Researcher: The target is the flagellar protein FliT from Dyella: MNDPAHEGLERALEITAQMIEAARDENWSHVLELDARRQAYLQQVQAGAVGPRHRQALLALQVHNQTLLERAGLAHHAVEQQLGQHQYNHRALRTYIVSSSSR

The starting minibinder is: SMSDKELIASVLKDLKLLRIIILIILIRVNRLKRHLRGPPTEADKKADAEDDVALAELDKQARETRKE

Predicted starting complex, target first:
């Protein structure tokens, strides 16, 4: 196969499925490790010749990223409730999470 | 609908925001674990102060990313 963008997208989608599974298990450190690996393949996508043939994979990545963001927002909210503390950085973080999830 | 270049940029922006949120979660989970172990040590107080700095920086990065 001589389509590096396609290869990069396929690897990124495989890793993204693993990230969703890790997020479901609330293993956020593993999600971060997987994301680091995924980033290398997304750089391969950017370096390749991206065209209409790659659009469905890009849309799938976008949908999966929205799922991950939604789950991350819920996990963050749960941790906030457990802390029960009002801290300067926590107020700013709440504003950010709400804004991000409204997309 | 989006052009392919706009779609790639949107995906990368979402990935950057996701990374920022995950880092925030990890910092706050680790802080929760420290607070639940018992009275804070001096190392715990130092870690809490470092967390505050990191959280402020992550909040700044998130605001800048949303503007992209």
């Amino acid at each position: 196969m001589n389509d590096p963008a396609h290869e990069g997208l396929e690897r990124a989608l495989e890793i993204t499925a693993q990230m969703i599974e890790a997020a479901r298990d609330e293993n956020w450190s593993h999600v971060l490790e997987l994301d680091a690996r995924r980033q290398a393949y997304l750089q391969q996508v950017q370096a390749g010749a991206v065209g209409p043939r790659h659009r469905q994979a890009l849309l799938a990545l976008q949908v999966h990223n929205q799922t991950l963001l939604e789950r991350a927002g819920l996990a963050h909210h749960a941790v906030e409730q457990q802390l029960g503390q009002h801290q300067y950085n926590h107020r700013a973080l709440r504003t950010y999470i709400v804004s991000s999830s409204s997309r | 609908s989006m052009s392919d270049k706009e779609l790639i940029a949107s995906v990368l922006k979402d990935l950057k925001l996701l990374r920022i949120i995950i880092l925030i979660i990890l910092i706050r989970v680790n802080r929760l674990k420290r607070h639940l172990r018992g009275p804070p040590t001096e190392a715990d107080k130092k870690a809490d102060a470092e967390d505050d700095v990191a959280l402020a920086e992550l909040d700044k990065q998130a605001r800048e990313t949303r503007k992209e």

Every structure and binding outcome discussed here is a computational prediction, not a measurement.

What's the likely effect of R28N in the binder?

Modeller: Likely a large gain in binding, making this the running best. Arginine hydrogen-bonds to target H76 and forms a salt bridge with E80; asparagine instead rests against V79 and L83. Binder R19 also gains a salt bridge to target D35. The shorter side chain may fit more easily, though the contacts don't fully explain the size of the gain.

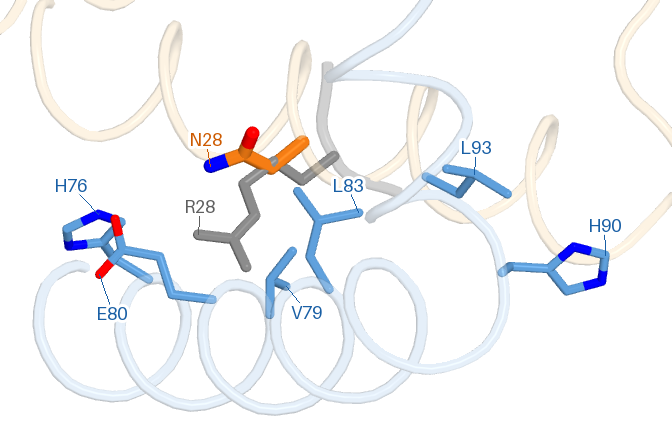
R28N near target H76, V79, E80 and L83, with the old side chain gray, the new one orange and target residues blue. Each close-up shows one of several predicted models, with close polar atoms joined by dashes; only those that persist from model to model count as bonds in the text.

Researcher: Does I25V with D48K weaken or strengthen the association?

Modeller: It is predicted to weaken it, so neither is kept. Isoleucine sits among target W28, A72, A75 and H76, and the smaller valine loses A72. Binder position 48, on the second helix, has no stable target contact either way. Looser packing is plausible, but this mutant doesn't separate the substitutions.

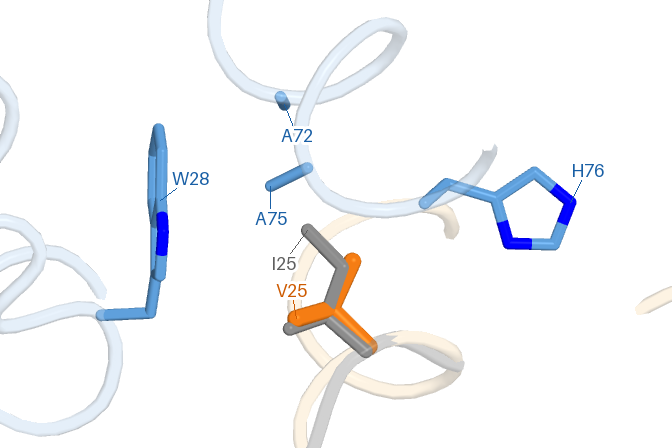
I25V with target W28, A72, A75 and H76.

Researcher: What would you expect from D48Q?

Modeller: Expect roughly unchanged binding, so D48 stays. Neither side chain engages the target consistently, which probably explains why removing the charge matters little.

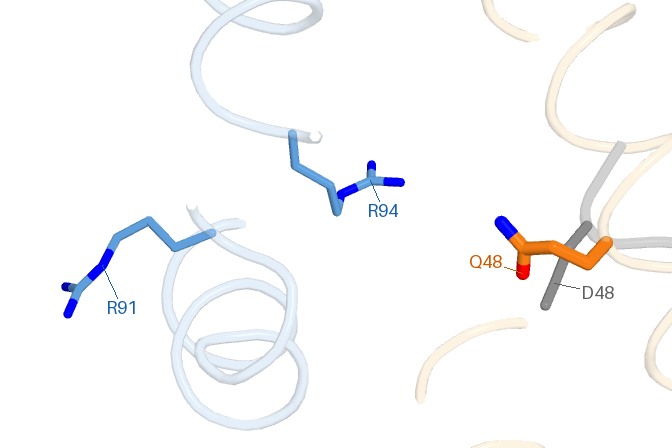
D48Q with target R91 and R94.

Researcher: What's the likely effect of P40A?

Modeller: Likely no real change, and P40 remains. This binder loop position makes no lasting target contact as proline or alanine. Binder R19 loses its salt bridge to target D35 without evident cost.

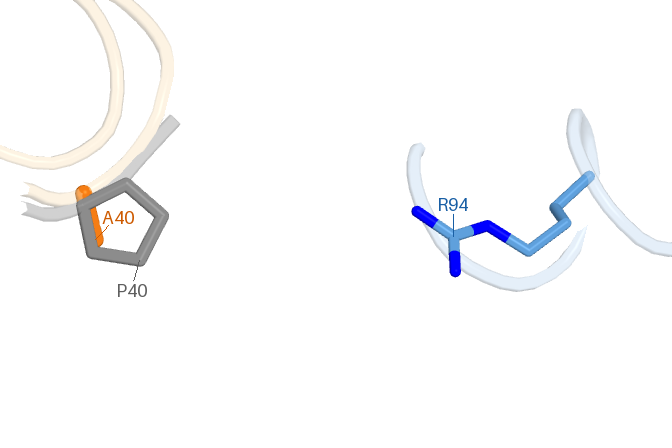
P40A with target R94.

Researcher: Does I8T with L18W weaken or strengthen binding?

Modeller: It weakens predicted binding greatly, and both are dropped. On the binder's first helix, I8 lies against target Q46, V50 and L58, whereas threonine only grazes V50 and L58. Tryptophan keeps leucine's contacts with target L68 and L69 and adds M19, W28, V31 and A72. Lost hydrophobic packing or crowding by the large ring could be responsible; touching more residues need not mean fitting better.

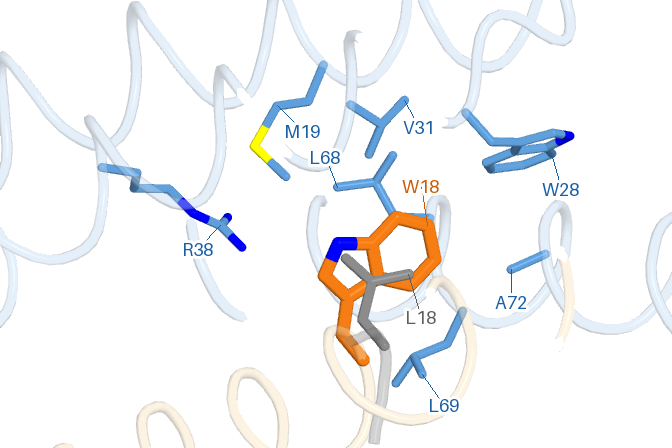
L18W with target M19, W28, V31, L68, L69 and A72.

Researcher: What would you expect if I21F were applied?

Modeller: Expect much weaker binding, so I21 stays. Isoleucine meets the small target residue A72, while phenylalanine contacts L69 instead. The ring may be too bulky for the space over that alanine.

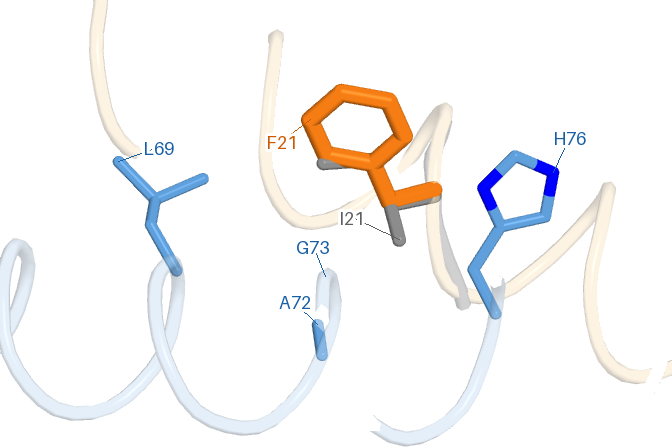
I21F with target L69, A72, G73 and H76.

Researcher: What's the likely effect of binder L32A?

Modeller: Likely a large loss in binding, so leucine is retained. Late in the first helix, it reaches target Q82, L83 and H86, while alanine reaches only L83. In this design, that extra coverage appears important.

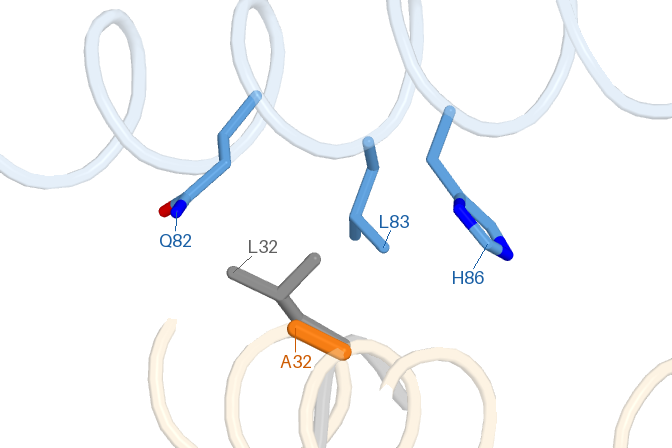
L32A with target Q82, L83 and H86.

Researcher: Does N28V weaken or strengthen the association?

Modeller: Neither, by prediction, and N28 stays. Both side chains touch target V79, with valine exchanging L83 for E80. Asparagine's polar amide therefore seems dispensable.

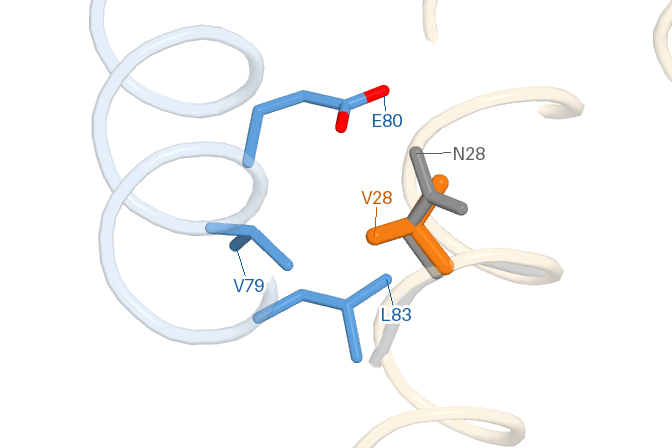
N28V with target V79, E80 and L83.

Researcher: What would you expect from H35K?

Modeller: Expect about the same binding, leaving the running best unchanged. Histidine only brushes target L83, H86 and H90. Lysine settles more closely against L83 and H86, with no apparent benefit.

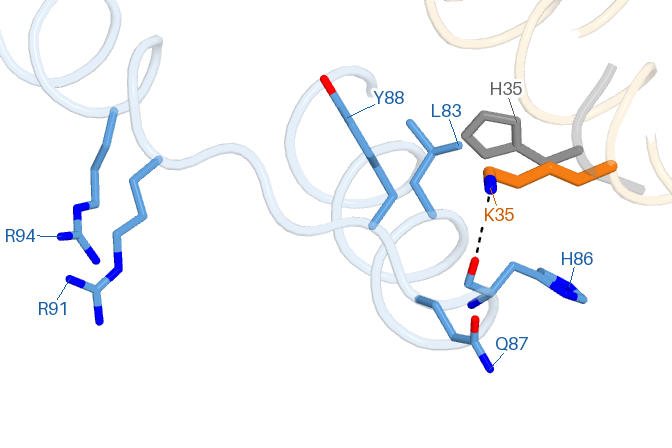
H35K with target L83, H86 and Q87.

Researcher: What's the likely effect of L7Y?

Modeller: Likely a large loss, so L7 stays. Leucine nestles against target R55, L58 and L59, and tyrosine loses R55. The hydrogen bonds from binder M2 to target R55 and binder S10 to target Q62 also vanish, suggesting that the larger ring unsettles this end of the helix.

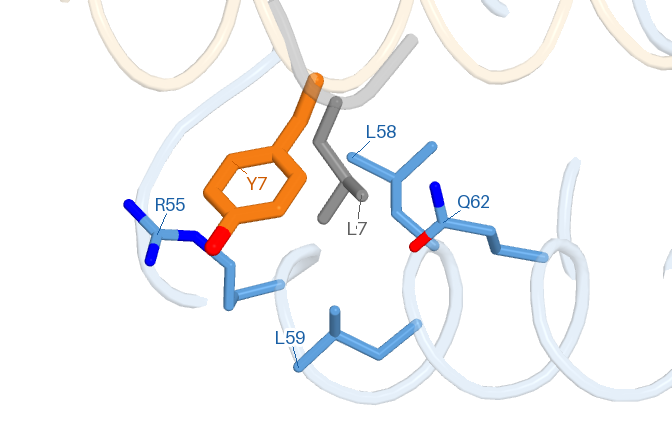
L7Y with target R55, L58, L59 and Q62.

Researcher: Does L15R weaken or strengthen binding?

Modeller: It strengthens predicted binding and joins R28N in the running best. Leucine lies against target R38 and L42. Arginine keeps L42, hydrogen-bonds to target Q39 and forms a salt bridge with target D35, while binder R19 loses its own bridge there. These polar partners seem to outweigh the nearby positive charge of target R38.

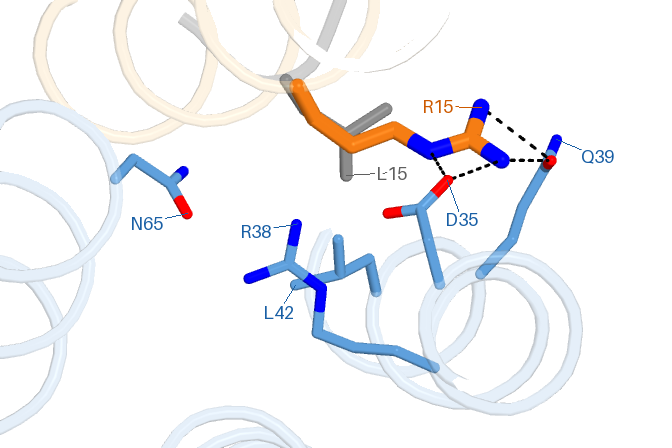
L15R with target D35, R38, Q39 and L42.

Researcher: What would you expect from I8L together with N28K?

Modeller: Expect stronger binding, probably; both enter the running best. Leucine keeps target Q46 and L58 and trades V50 for V45. Lysine retains asparagine's contacts with target V79 and L83, adding a hydrogen bond to H76 and a salt bridge with E80. That mix looks favorable, but the starting arginine has those polar partners too, so charge alone is no explanation, and neither substitution can be credited separately.

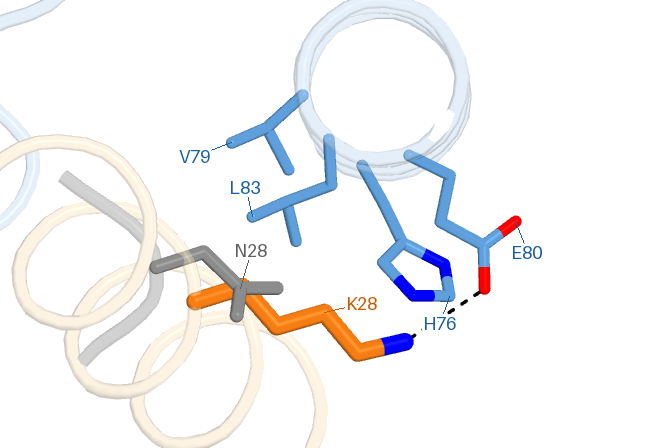
N28K with target H76, V79, E80 and L83.

Researcher: What's the likely effect of I24V with I25V?

Modeller: Likely no real change, so both isoleucines stay. Binder position 24 nearly loses touch with target H76, and position 25 again loses target A72. Binder I21 picks up H76, which may compensate. The cost of I25V, if any, seems to depend on context.

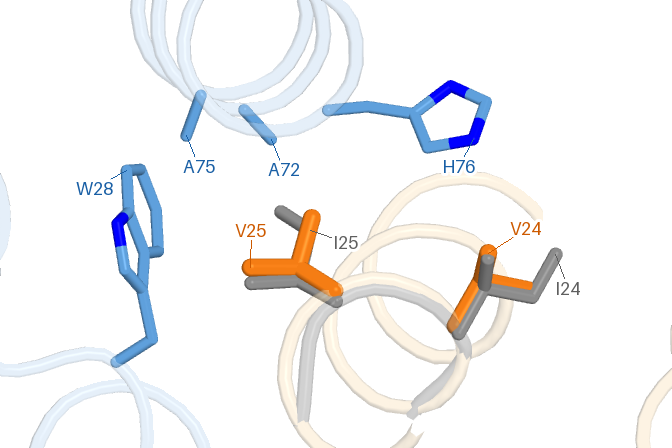
I24V and I25V with target W28, A72, A75 and H76.

Researcher: Does I22V weaken or strengthen the association?

Modeller: It is predicted to do neither, and I22 remains. Valine gives up target V31 but keeps target W28 and L32, apparently enough of this hydrophobic patch.

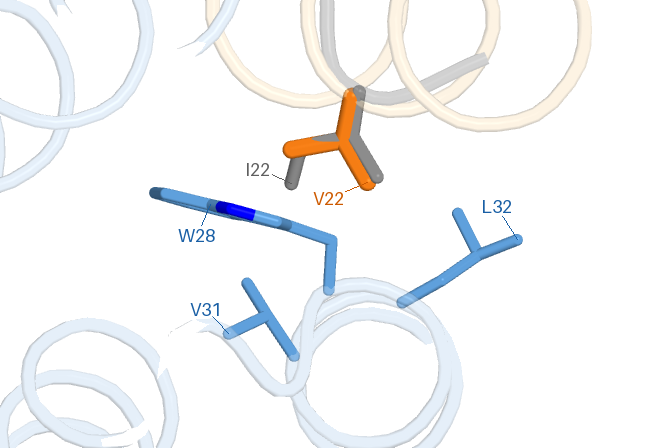
I22V with target W28, V31 and L32.

Researcher: What would you expect if L8N and K28S were applied?

Modeller: Expect weaker binding, likely, so neither is carried forward. Asparagine only skims target V45, Q46 and L58, where leucine fits closely. Serine keeps target V79 but loses lysine's contacts with H76, E80 and L83. Either loss, or both, could matter.

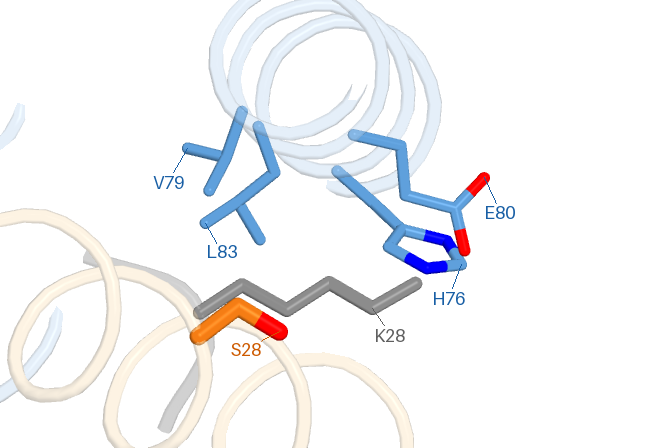
K28S with target H76, V79, E80 and L83.

Researcher: What's the likely effect of binder L32G?

Modeller: Likely no real change, and leucine stays. Glycine loses target Q82 and H86 and hardly reaches L83, while binder V29 and K33 gain contacts with target V79 and I97, respectively. Those contacts, or the substitutions adopted since L32A, may compensate, but it remains unclear why alanine fares so much worse.

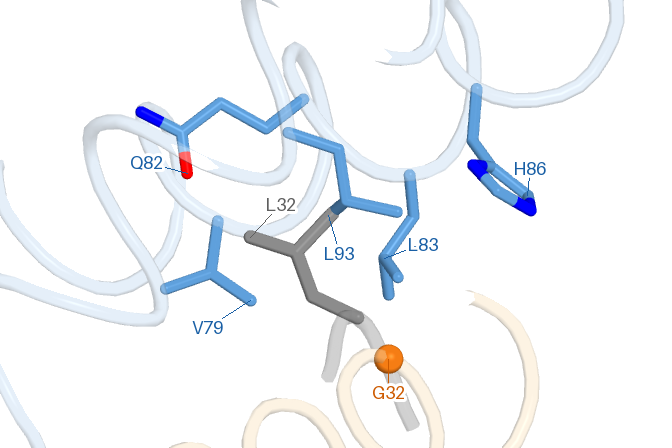
L32G with target V79, Q82, L83 and H86.

Researcher: Which design is best overall?

Modeller: The one carrying I8L, L15R and R28K relative to the start. It is predicted to bind far better, with a confidently modelled interface: SMSDKELLASVLKDRKLLRIIILIILIKVNRLKRHLRGPPTEADKKADAEDDVALAELDKQARETRKE

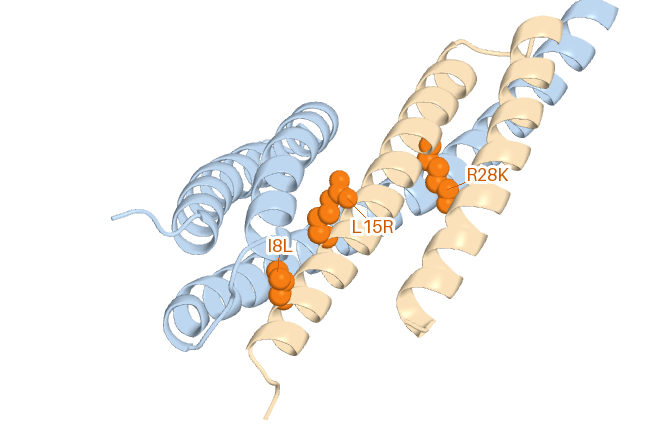
The final complex, with the target pale blue, the binder pale orange and side chains that differ from the start as orange spheres.

Researcher: What does this target want from a binder?

Modeller: The predictions favor a first helix lined with medium-sized aliphatic side chains. Binder L7 and L8 cover the area around target L58, binder L18 and I21 meet target L68, L69 and A72, and binder I22 and I25 lie against target W28. They also favor long, positive side chains that combine packing with polar bonds: R15 facing target D35 and Q39, and, alongside L8, K28 facing target H76 and E80. Asparagine or valine also serves at binder position 28, where arginine fares poorly.

They argue against the aromatic substitutions at binder positions 7 and 21. Tryptophan at 18 and small polar residues at 8 look unfavorable too, though that evidence comes from paired substitutions. Valine is tolerated at 22, and leucine is the safer choice at 32, where shortening gives mixed results. The substitutions at 35, 40 and 48 offer no predicted gain.